Computed effects of mutations in a minibinder against the phosphonate ABC transporter ATP-binding protein

The target was the phosphonate ABC transporter ATP-binding protein from Bacteroidota, possibly only one domain of it.

Target sequence: MTKKTVIDIEKVDIFQGNSLVLKEVDYKLQTGAFNYLIGETGSGKSSFLRSLYADVPILKGKAIVTDYDLINIKDKDIPFLRRSIGIVFQDFQLLFDRNLEENLLFVMKATGWKDKYKMADKVAELLHKTGLKNKGYKMPYQLSGGEQQRLGIARALVNDPLLILADEPTGNLDP
Starting minibinder: MFTIIGPDYKAYVFPDKNGIVTVKLEYGGKLYNILIFLDKDLSEEEIKERVKKYIEELLEYKKQ

In silico complex, binder last:
């Protein structure tokens, strides 16, 4: 299997609003199962992450993410960039007002899936792969913390992304 | 670049000027990519201590 560069960033400035938080960043990443991001509050991690999926524009330098040129990316291409990236959030960001199946369907619908039968097959596949088989009817509050994490992973995998980023906690600073 | 050797892991650590630290972690026969965001004004010793702490917390978390 040929390794593929999924992040190629050279001399990129990262902003939070109008504030420069990281200057002239250079970063390359090849494909892998999981890529862990760990950061302290105020370190620029969230701004870096938002820049990678085009939530914050990148104005100069070189920035290729999953084959998209973020300097020149157009609004019509942003949904496709975002489908190529799966994010596992530290707080999981689950929709607590609906069951597990509906959590996955939400992402599928939001990213352009239309075929009910293909969607149902994908939901079953994702729940099975993440150890949540036959739990699609449950609400997130009925899950253990580990099961909630696995739902978050299942949701990140909906579009078979090229890049998976695990936004890990820095641990409890009060050890 | 420096190396951290733990009881069951080996990490290759590449800090940069922004406080961004790239880590190639060997654990359980696999290679992991970790990107750690620290303050840019830390000494190499401080970076090593922080990186070691985060790696070991991540590995302890994974055992759960």
């Amino acid at each position: 299997m040929t390794k593929k560069t999924v992040i190629d960033i050279e001399k990129v400035d990262i902003f939070q609003g109008n504030s420069l938080v990281l200057k002239e960043v250079d970063y390359k990443l090849q494909t892998g199962a999981f890529n862990y991001l760990i950061g302290e509050t105020g370190s620029g991690k969230s701004s870096f992450l938002r820049s990678l999926y085009a939530d914050v524009p990148i104005l100069k330098g070189k920035a290729i993410v999953t084959d998209y040129d973020l300097i020149n990316i157009k609004d019509k291409d942003i949904p496709f960039l975002r489908r190529s990236i799966g994010i596992v959030f530290q707080d999981f960001q689950l929709l607590f007002d609906r069951n597990l199946e509906e959590n996955l369907l939400f992402v599928m619908k939001a990213t352009g899936w239309k075929d009910k039968y293909k969607m149902a097959d994908k939901v079953a596949e994702l729940l099975h792969k993440t150890g949540l088989k036959n739990k699609g009817y449950k609400m997130p509050y009925q899950l253990s913390g580990g099961e909630q994490q696995r739902l978050g992973i299942a949701r990140a995998l909906v579009n078979d992304p090229l890049l998976i980023l695990a936004d890990e906690p820095t641990g409890n600073l009060d050890p | 670049m420096f190396t951290i050797i733990g009881p069951d892991y080996k990490a290759y650590v590449f800090p940069d000027k922004n406080g961004i630290v790239t880590v190639k972690l060997e654990y359980g026969g696999k290679l992991y990519n970790i990107l750690i965001f620290l303050d840019k004004d830390l000494s190499e010793e401080e970076i090593k201590e922080r990186v070691k702490k985060y790696i070991e917390e991540l590995l302890e978390y994974k055992k759960q």

The structures and the effects on binding reported here were all computed with a structure prediction model; none was measured.

The first variant combined Y32E and F37Y, both on the binder's fourth strand. The starting design was not placed confidently on the target, so the contacts of Y32 and F37 could not be stated. Together the mutations were predicted to be damaging, and the starting sequence remained the working design. The variant was not placed reliably either. A charge at 32 or a polar hydroxyl at 37 may suit a nonpolar surface poorly, but the pair cannot be separated.

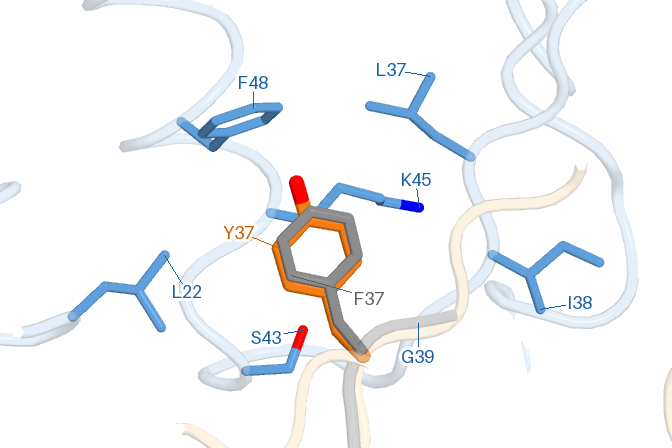
F37Y, with the old binder side chain in gray, the new one in orange and target residues in blue, including L22, I38, K45 and F48. In every panel, a dashed line is a polar contact in that particular model; the description keeps to bonds found in a majority of the models.

The next variant carried K17L, on the second strand, and F37L, again with no dependable contacts for either original residue. The modelled interface deteriorated, and the working design was kept. Leucine removes the charge at 17 and the aromatic ring at 37; either loss could matter, and no reliable pose was available to choose between them.

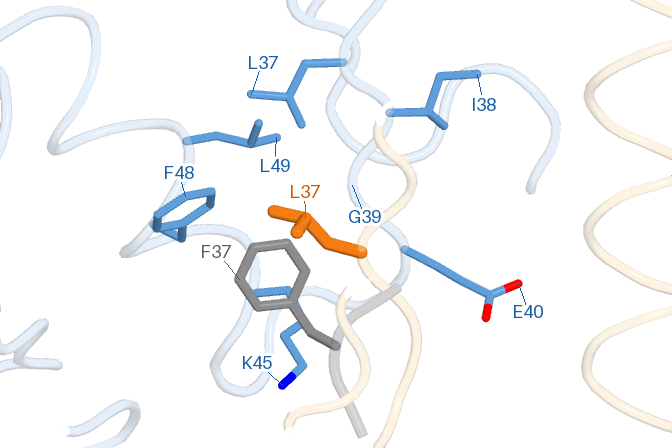
F37L on the binder, drawn with target residues I38, E40, K45, F48 and L49.

N18G was then tested alone, in the loop after the second strand. What N18 touched was still uncertain. The mutation was expected to hurt binding, and N18 was retained. Glycine has no side chain with which to make polar or packing contacts, which is a plausible reason, although the uncertain placement could not confirm it.

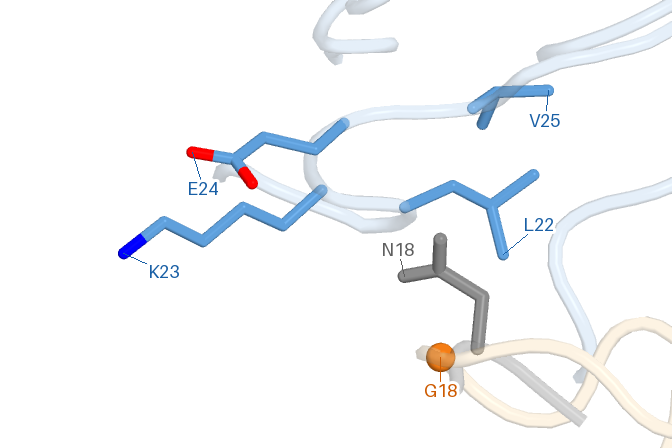
N18G on the binder, beside target residues L22, K23, E24 and V25.

L58Q replaced a nonpolar residue on the binder's helix with a polar one. The partners of L58 were unresolved. The mutation was predicted to be tolerated, with affinity essentially unchanged, and it was not carried forward. With neither version confidently docked, this says little about the helix's preferences.

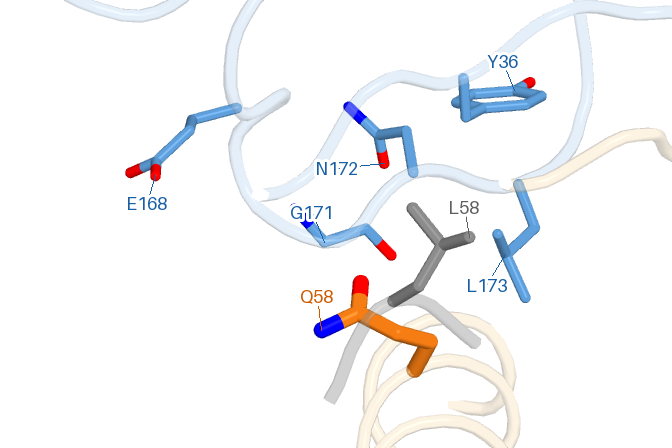
L58Q on the binder's helix, with target residues Y36, E168, G171, N172 and L173.

K17N, again on the second strand, exchanged a long charged side chain for a shorter neutral one. No contact could be assigned to K17 beforehand. Predicted affinity stayed about level, and the working design kept its lysine. Asparagine remains polar, which may be why it was tolerated, but its contacts were equally unclear.

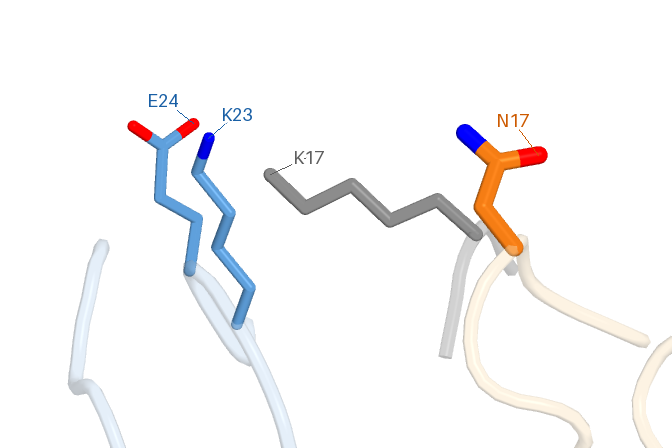
K17N on the binder, close to target residues K23 and E24.

F37R and L58A were introduced together, one on the fourth strand and one on the helix. Both original residues still lacked a trustworthy pose. The pair was predicted to make no appreciable difference and was set aside. Because the placement remained uncertain, this result does not show that arginine can do the work of phenylalanine at 37.

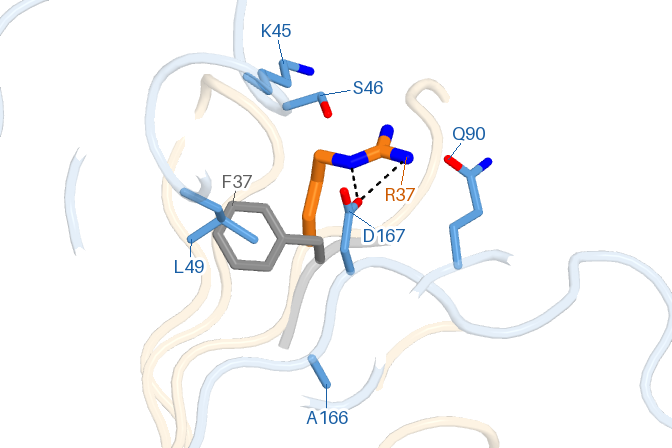
F37R, with the old binder laid onto the new pose, and target residues including K45, L49, Q90 and D167.

K17W and L35V followed, on the second and fourth strands, with the interactions of K17 and L35 still undefined. This combination was predicted to be damaging, leaving the working design as it was. Tryptophan discards the lysine charge and valine shortens a nonpolar side chain; the model did not reveal which change mattered.

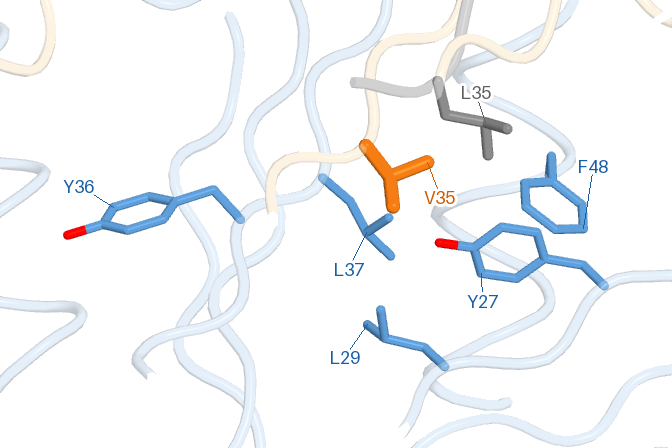
L35V on the binder, facing target residues Y27, L29, Y36, L37 and F48.

I20M exchanged one nonpolar side chain for a longer, more flexible one on the third strand. I20 had no confidently assigned contacts. The mutation was predicted to be advantageous, and the I20M variant became the working design. M20 now packed against target V25, and the binder as a whole was placed well enough for its contacts to be read. The added reach of methionine probably helped it meet this nonpolar surface.

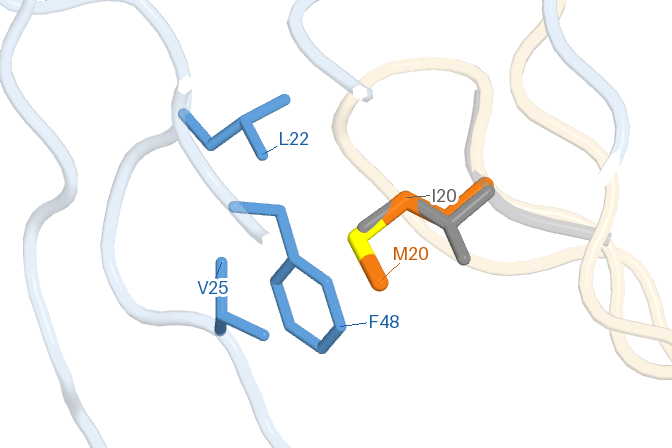
I20M on the binder, with target residues L22, V25 and F48.

D16L and F37R were tested next in this background. D16 came only marginally close to target D26, whereas F37 packed against L22, G44, K45 and F48, with its backbone paired to I38 and E40. The modelled interface deteriorated, and both original residues stayed. Confidence in the pose was lost. Arginine would replace a nonpolar ring with positive charge near K45, a likely problem, though D16L may also have contributed.

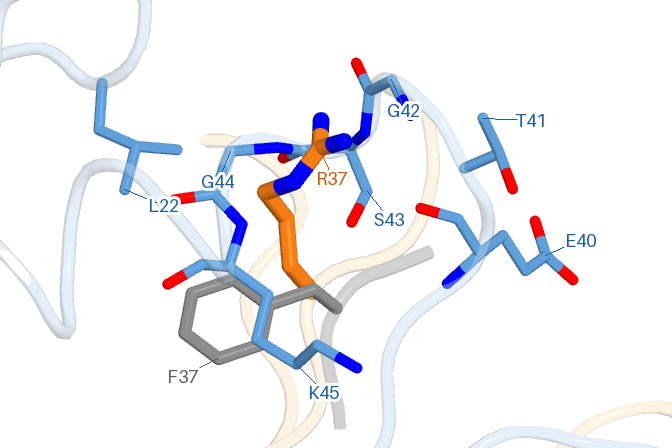
F37R, with the variant laid onto the earlier design's pose, and target residues including L22, E40, G44 and K45.

L35Y and E57Y placed tyrosines on the fourth strand and the helix. L35 packed against target Y27 and F48 and shared backbone hydrogen bonds with Y36 and I38; E57 had only slight contact with T170 and L173. Predicted affinity decreased sharply, and neither tyrosine was kept. The variant had no reliable pose. A bulkier, more polar residue may not fit where L35 packs, but the share due to E57Y is unknown.

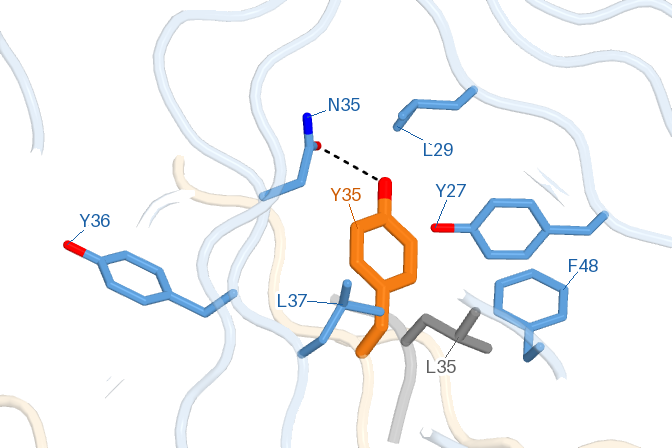
L35Y on the binder, with target residues including Y27, Y36, L37 and F48.

L38K changed a loop residue that lightly contacted target E40 and S43. Despite the opposite charge of E40, the mutation was expected to hurt, and the working design retained L38. K38 made no lasting contact. Elsewhere, K17 lost its hydrogen bond to the backbone of E24, while N18 gained one there but gave up its packing on L22. Lysine apparently did not turn the nearby charge into a useful interaction.

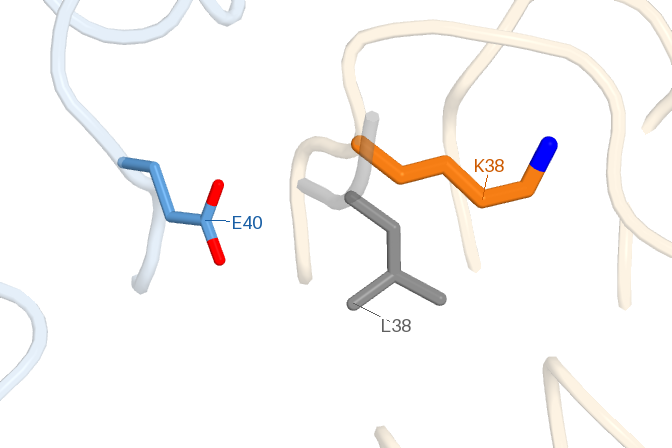
L38K in the binder loop, near target residue E40.

F37L returned, this time with Y61W on the helix. F37 still packed against target L22, G44, K45 and F48 and paired through its backbone with I38 and E40; Y61 had no persistent partner. The pair was predicted to be severely damaging and was discarded. No confident placement survived. Leucine is nonpolar but smaller than phenylalanine, so lost packing is a reasonable inference, with the effect of Y61W unresolved.

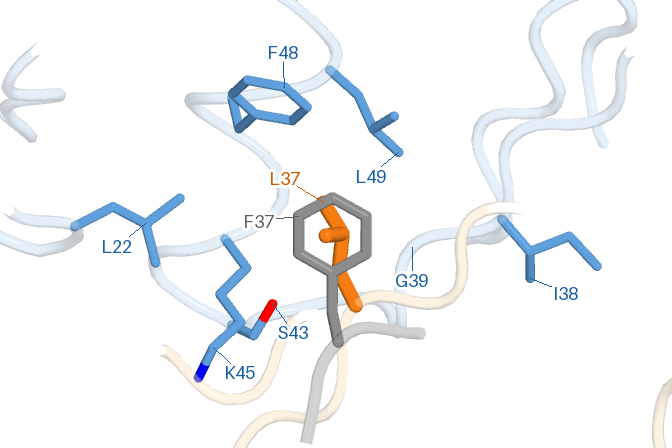
F37L on the binder, with target residues including L22, I38, K45 and F48.

N18E was examined alone. N18 packed on target L22 and K23 and hydrogen-bonded to the backbone of K23. The mutation was predicted to be damaging, so asparagine stayed. E18 kept the hydrogen bond and contacted K23 and V25, but no longer packed on L22. That loss may contribute; otherwise the contacts do not readily explain the decline.

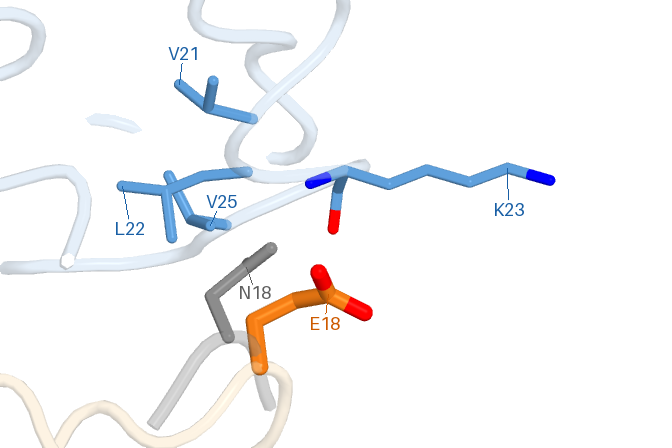
N18E in the binder loop, with target residues V21, L22, K23 and V25.

L31R put a positive charge at the start of the fourth strand, where L31 had made slight contact with target A33 and F34. The modelled interface deteriorated, and L31 was kept. R31 found no stable partner. The variant also lost the backbone pairing of F37 with E40 and the packing of Y54 on E40. Losing a nonpolar side chain beside A33 and F34 may have mattered, but the more distant changes are not explained.

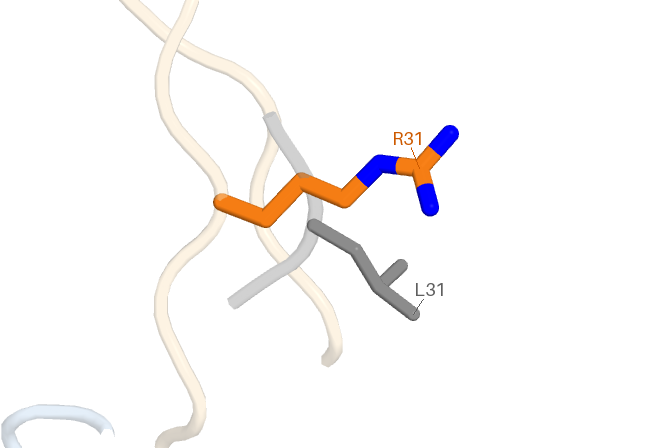
L31R on the binder, where no target residue lies close enough to be drawn.

Y61R replaced an aromatic residue on the helix that had no steady contact with the target. Predicted affinity increased, and Y61R joined I20M in the working design. R61 formed a salt bridge with target E168, and the backbone of D39 gained a hydrogen bond to E40. The opposite charges of R61 and E168 offer a simple likely reason.

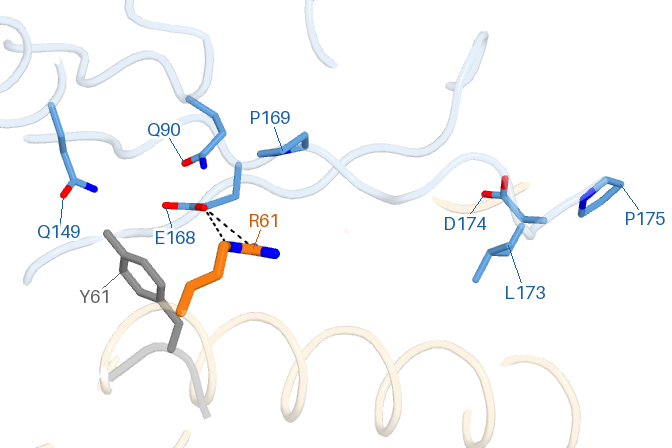
Y61R on the binder's helix, with target residues including Q90, E168, P169 and D174.

Y54H altered a helix residue that packed against target I38, E40 and T170 and hydrogen-bonded to E40. The mutation was predicted to be tolerated, with no clear gain, and the working design still carried tyrosine. H54 preserved all of these contacts, although R50 no longer packed on E40. Histidine is also aromatic and polar, which fits the near-equal prediction.

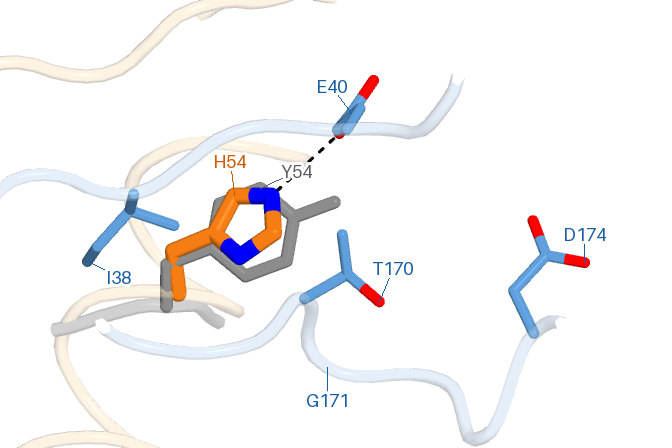
Y54H on the binder's helix, with target residues I38, E40, T170, G171 and D174.

L31E placed a negative charge where L31 had only brushed target A33. It was predicted to be neutral overall and was not adopted. E31 came loosely near K3, A33 and F34, while the backbone hydrogen bond from D39 to E40 disappeared. Proximity to the positive charge of K3 may have offset the loss of a nonpolar side chain.

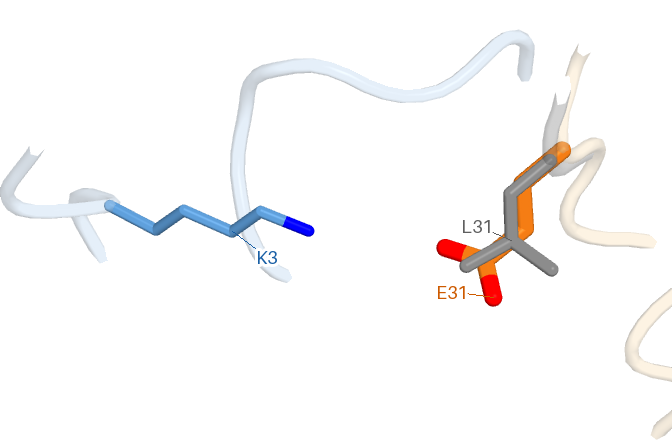
L31E on the binder, near target residue K3.

N33L and L35Y were combined on the fourth strand. N33 packed on target L29, hydrogen-bonded to N35 and paired through its backbone with Y36; L35 packed on Y27 and F48 and paired with Y36 and I38. The modelled interface deteriorated severely, and the working design was left intact. Reliable placement was lost. Leucine cannot replace the polar side chain of N33, and tyrosine adds bulk and polarity at 35; their separate effects remain unknown.

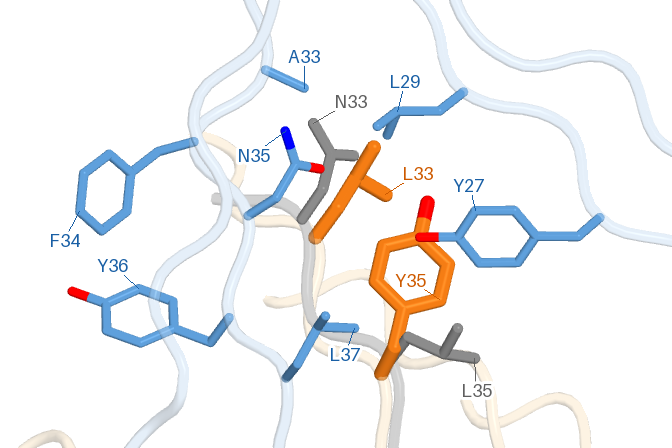
N33L and L35Y on the binder, with target residues including Y27, L29, N35 and Y36.

Y54H was then paired with L58F on the helix. Y54 made the contacts already described with target I38, E40 and T170, while L58 packed on Y36 and E168. The pair was predicted to be advantageous and was carried forward. F58 contacted I38 as well as Y36 and E168; H54 kept I38 and E40 but lost T170. M20 also reached F48, and K62 packed on Y36, although K17 and N33 lost some contacts. Since Y54H alone had been neutral, the larger ring at 58 probably contributed, perhaps in combination with H54; L58F was not tested alone.

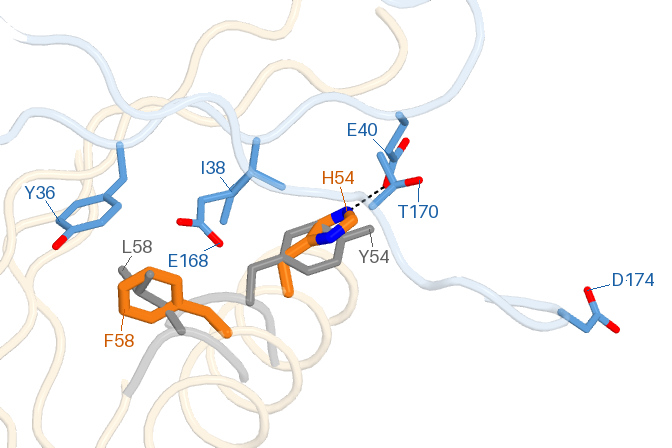
Y54H and L58F on the binder's helix, with target residues Y36, I38, E40, E168, T170 and D174.

This last variant was the best overall, carrying I20M, Y54H, L58F and Y61R. It was predicted to bind far better than the starting design, and its interface was modelled with confidence.

Final minibinder: MFTIIGPDYKAYVFPDKNGMVTVKLEYGGKLYNILIFLDKDLSEEEIKERVKKHIEEFLERKKQ

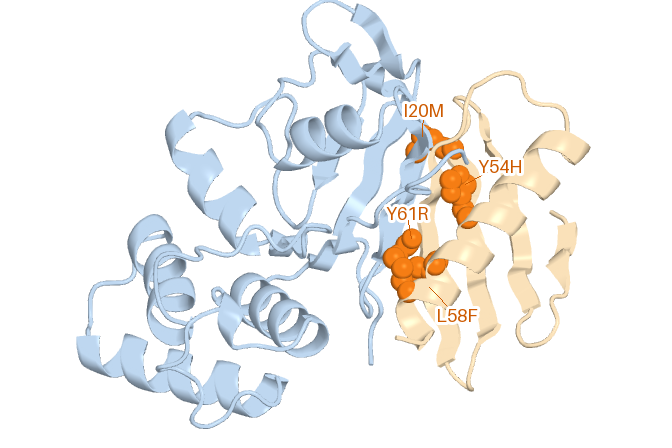
The whole final complex, with the target in pale blue, the binder in pale orange and the side chains that differ from the start as orange spheres.

For this target, the predictions favor a binder strand paired with target residues Y36, I38 and E40, backed by nonpolar side chains. Position 37 appears to want a large, nonpolar aromatic residue: phenylalanine packs on L22, K45 and F48, and no tyrosine, leucine or arginine variant improved on it, although every substitution there was tested with a partner. At 35, leucine suits Y27, L37 and F48; valine and tyrosine appeared only in losing pairs, so avoiding them is sensible but not proven. Methionine at 20 is favored against V25 and F48.

At the strand's edge, N18 is best left as asparagine, since both glycine and glutamate were predicted to be worse. K17 can engage the E24 backbone and the charge of D26, but the evidence for requiring lysine is weaker, because asparagine was tolerated before the pose was clear. L38 is preferred over lysine despite nearby E40, and at 31 arginine is less favorable than leucine or glutamate.

On the helix, the predictions favor arginine at 61 to pair with E168, and a polar aromatic residue at 54, where tyrosine and histidine alone scored alike, to meet I38 and E40. Phenylalanine at 58 is promising against Y36 and I38, with its separate contribution still open. R50 also pairs with E40 in the final model, but was never varied. Overall, the modelled site calls for nonpolar packing along the strand and positive charge opposite E168 and E40, while added charge or polarity within the strand's packed face is best avoided.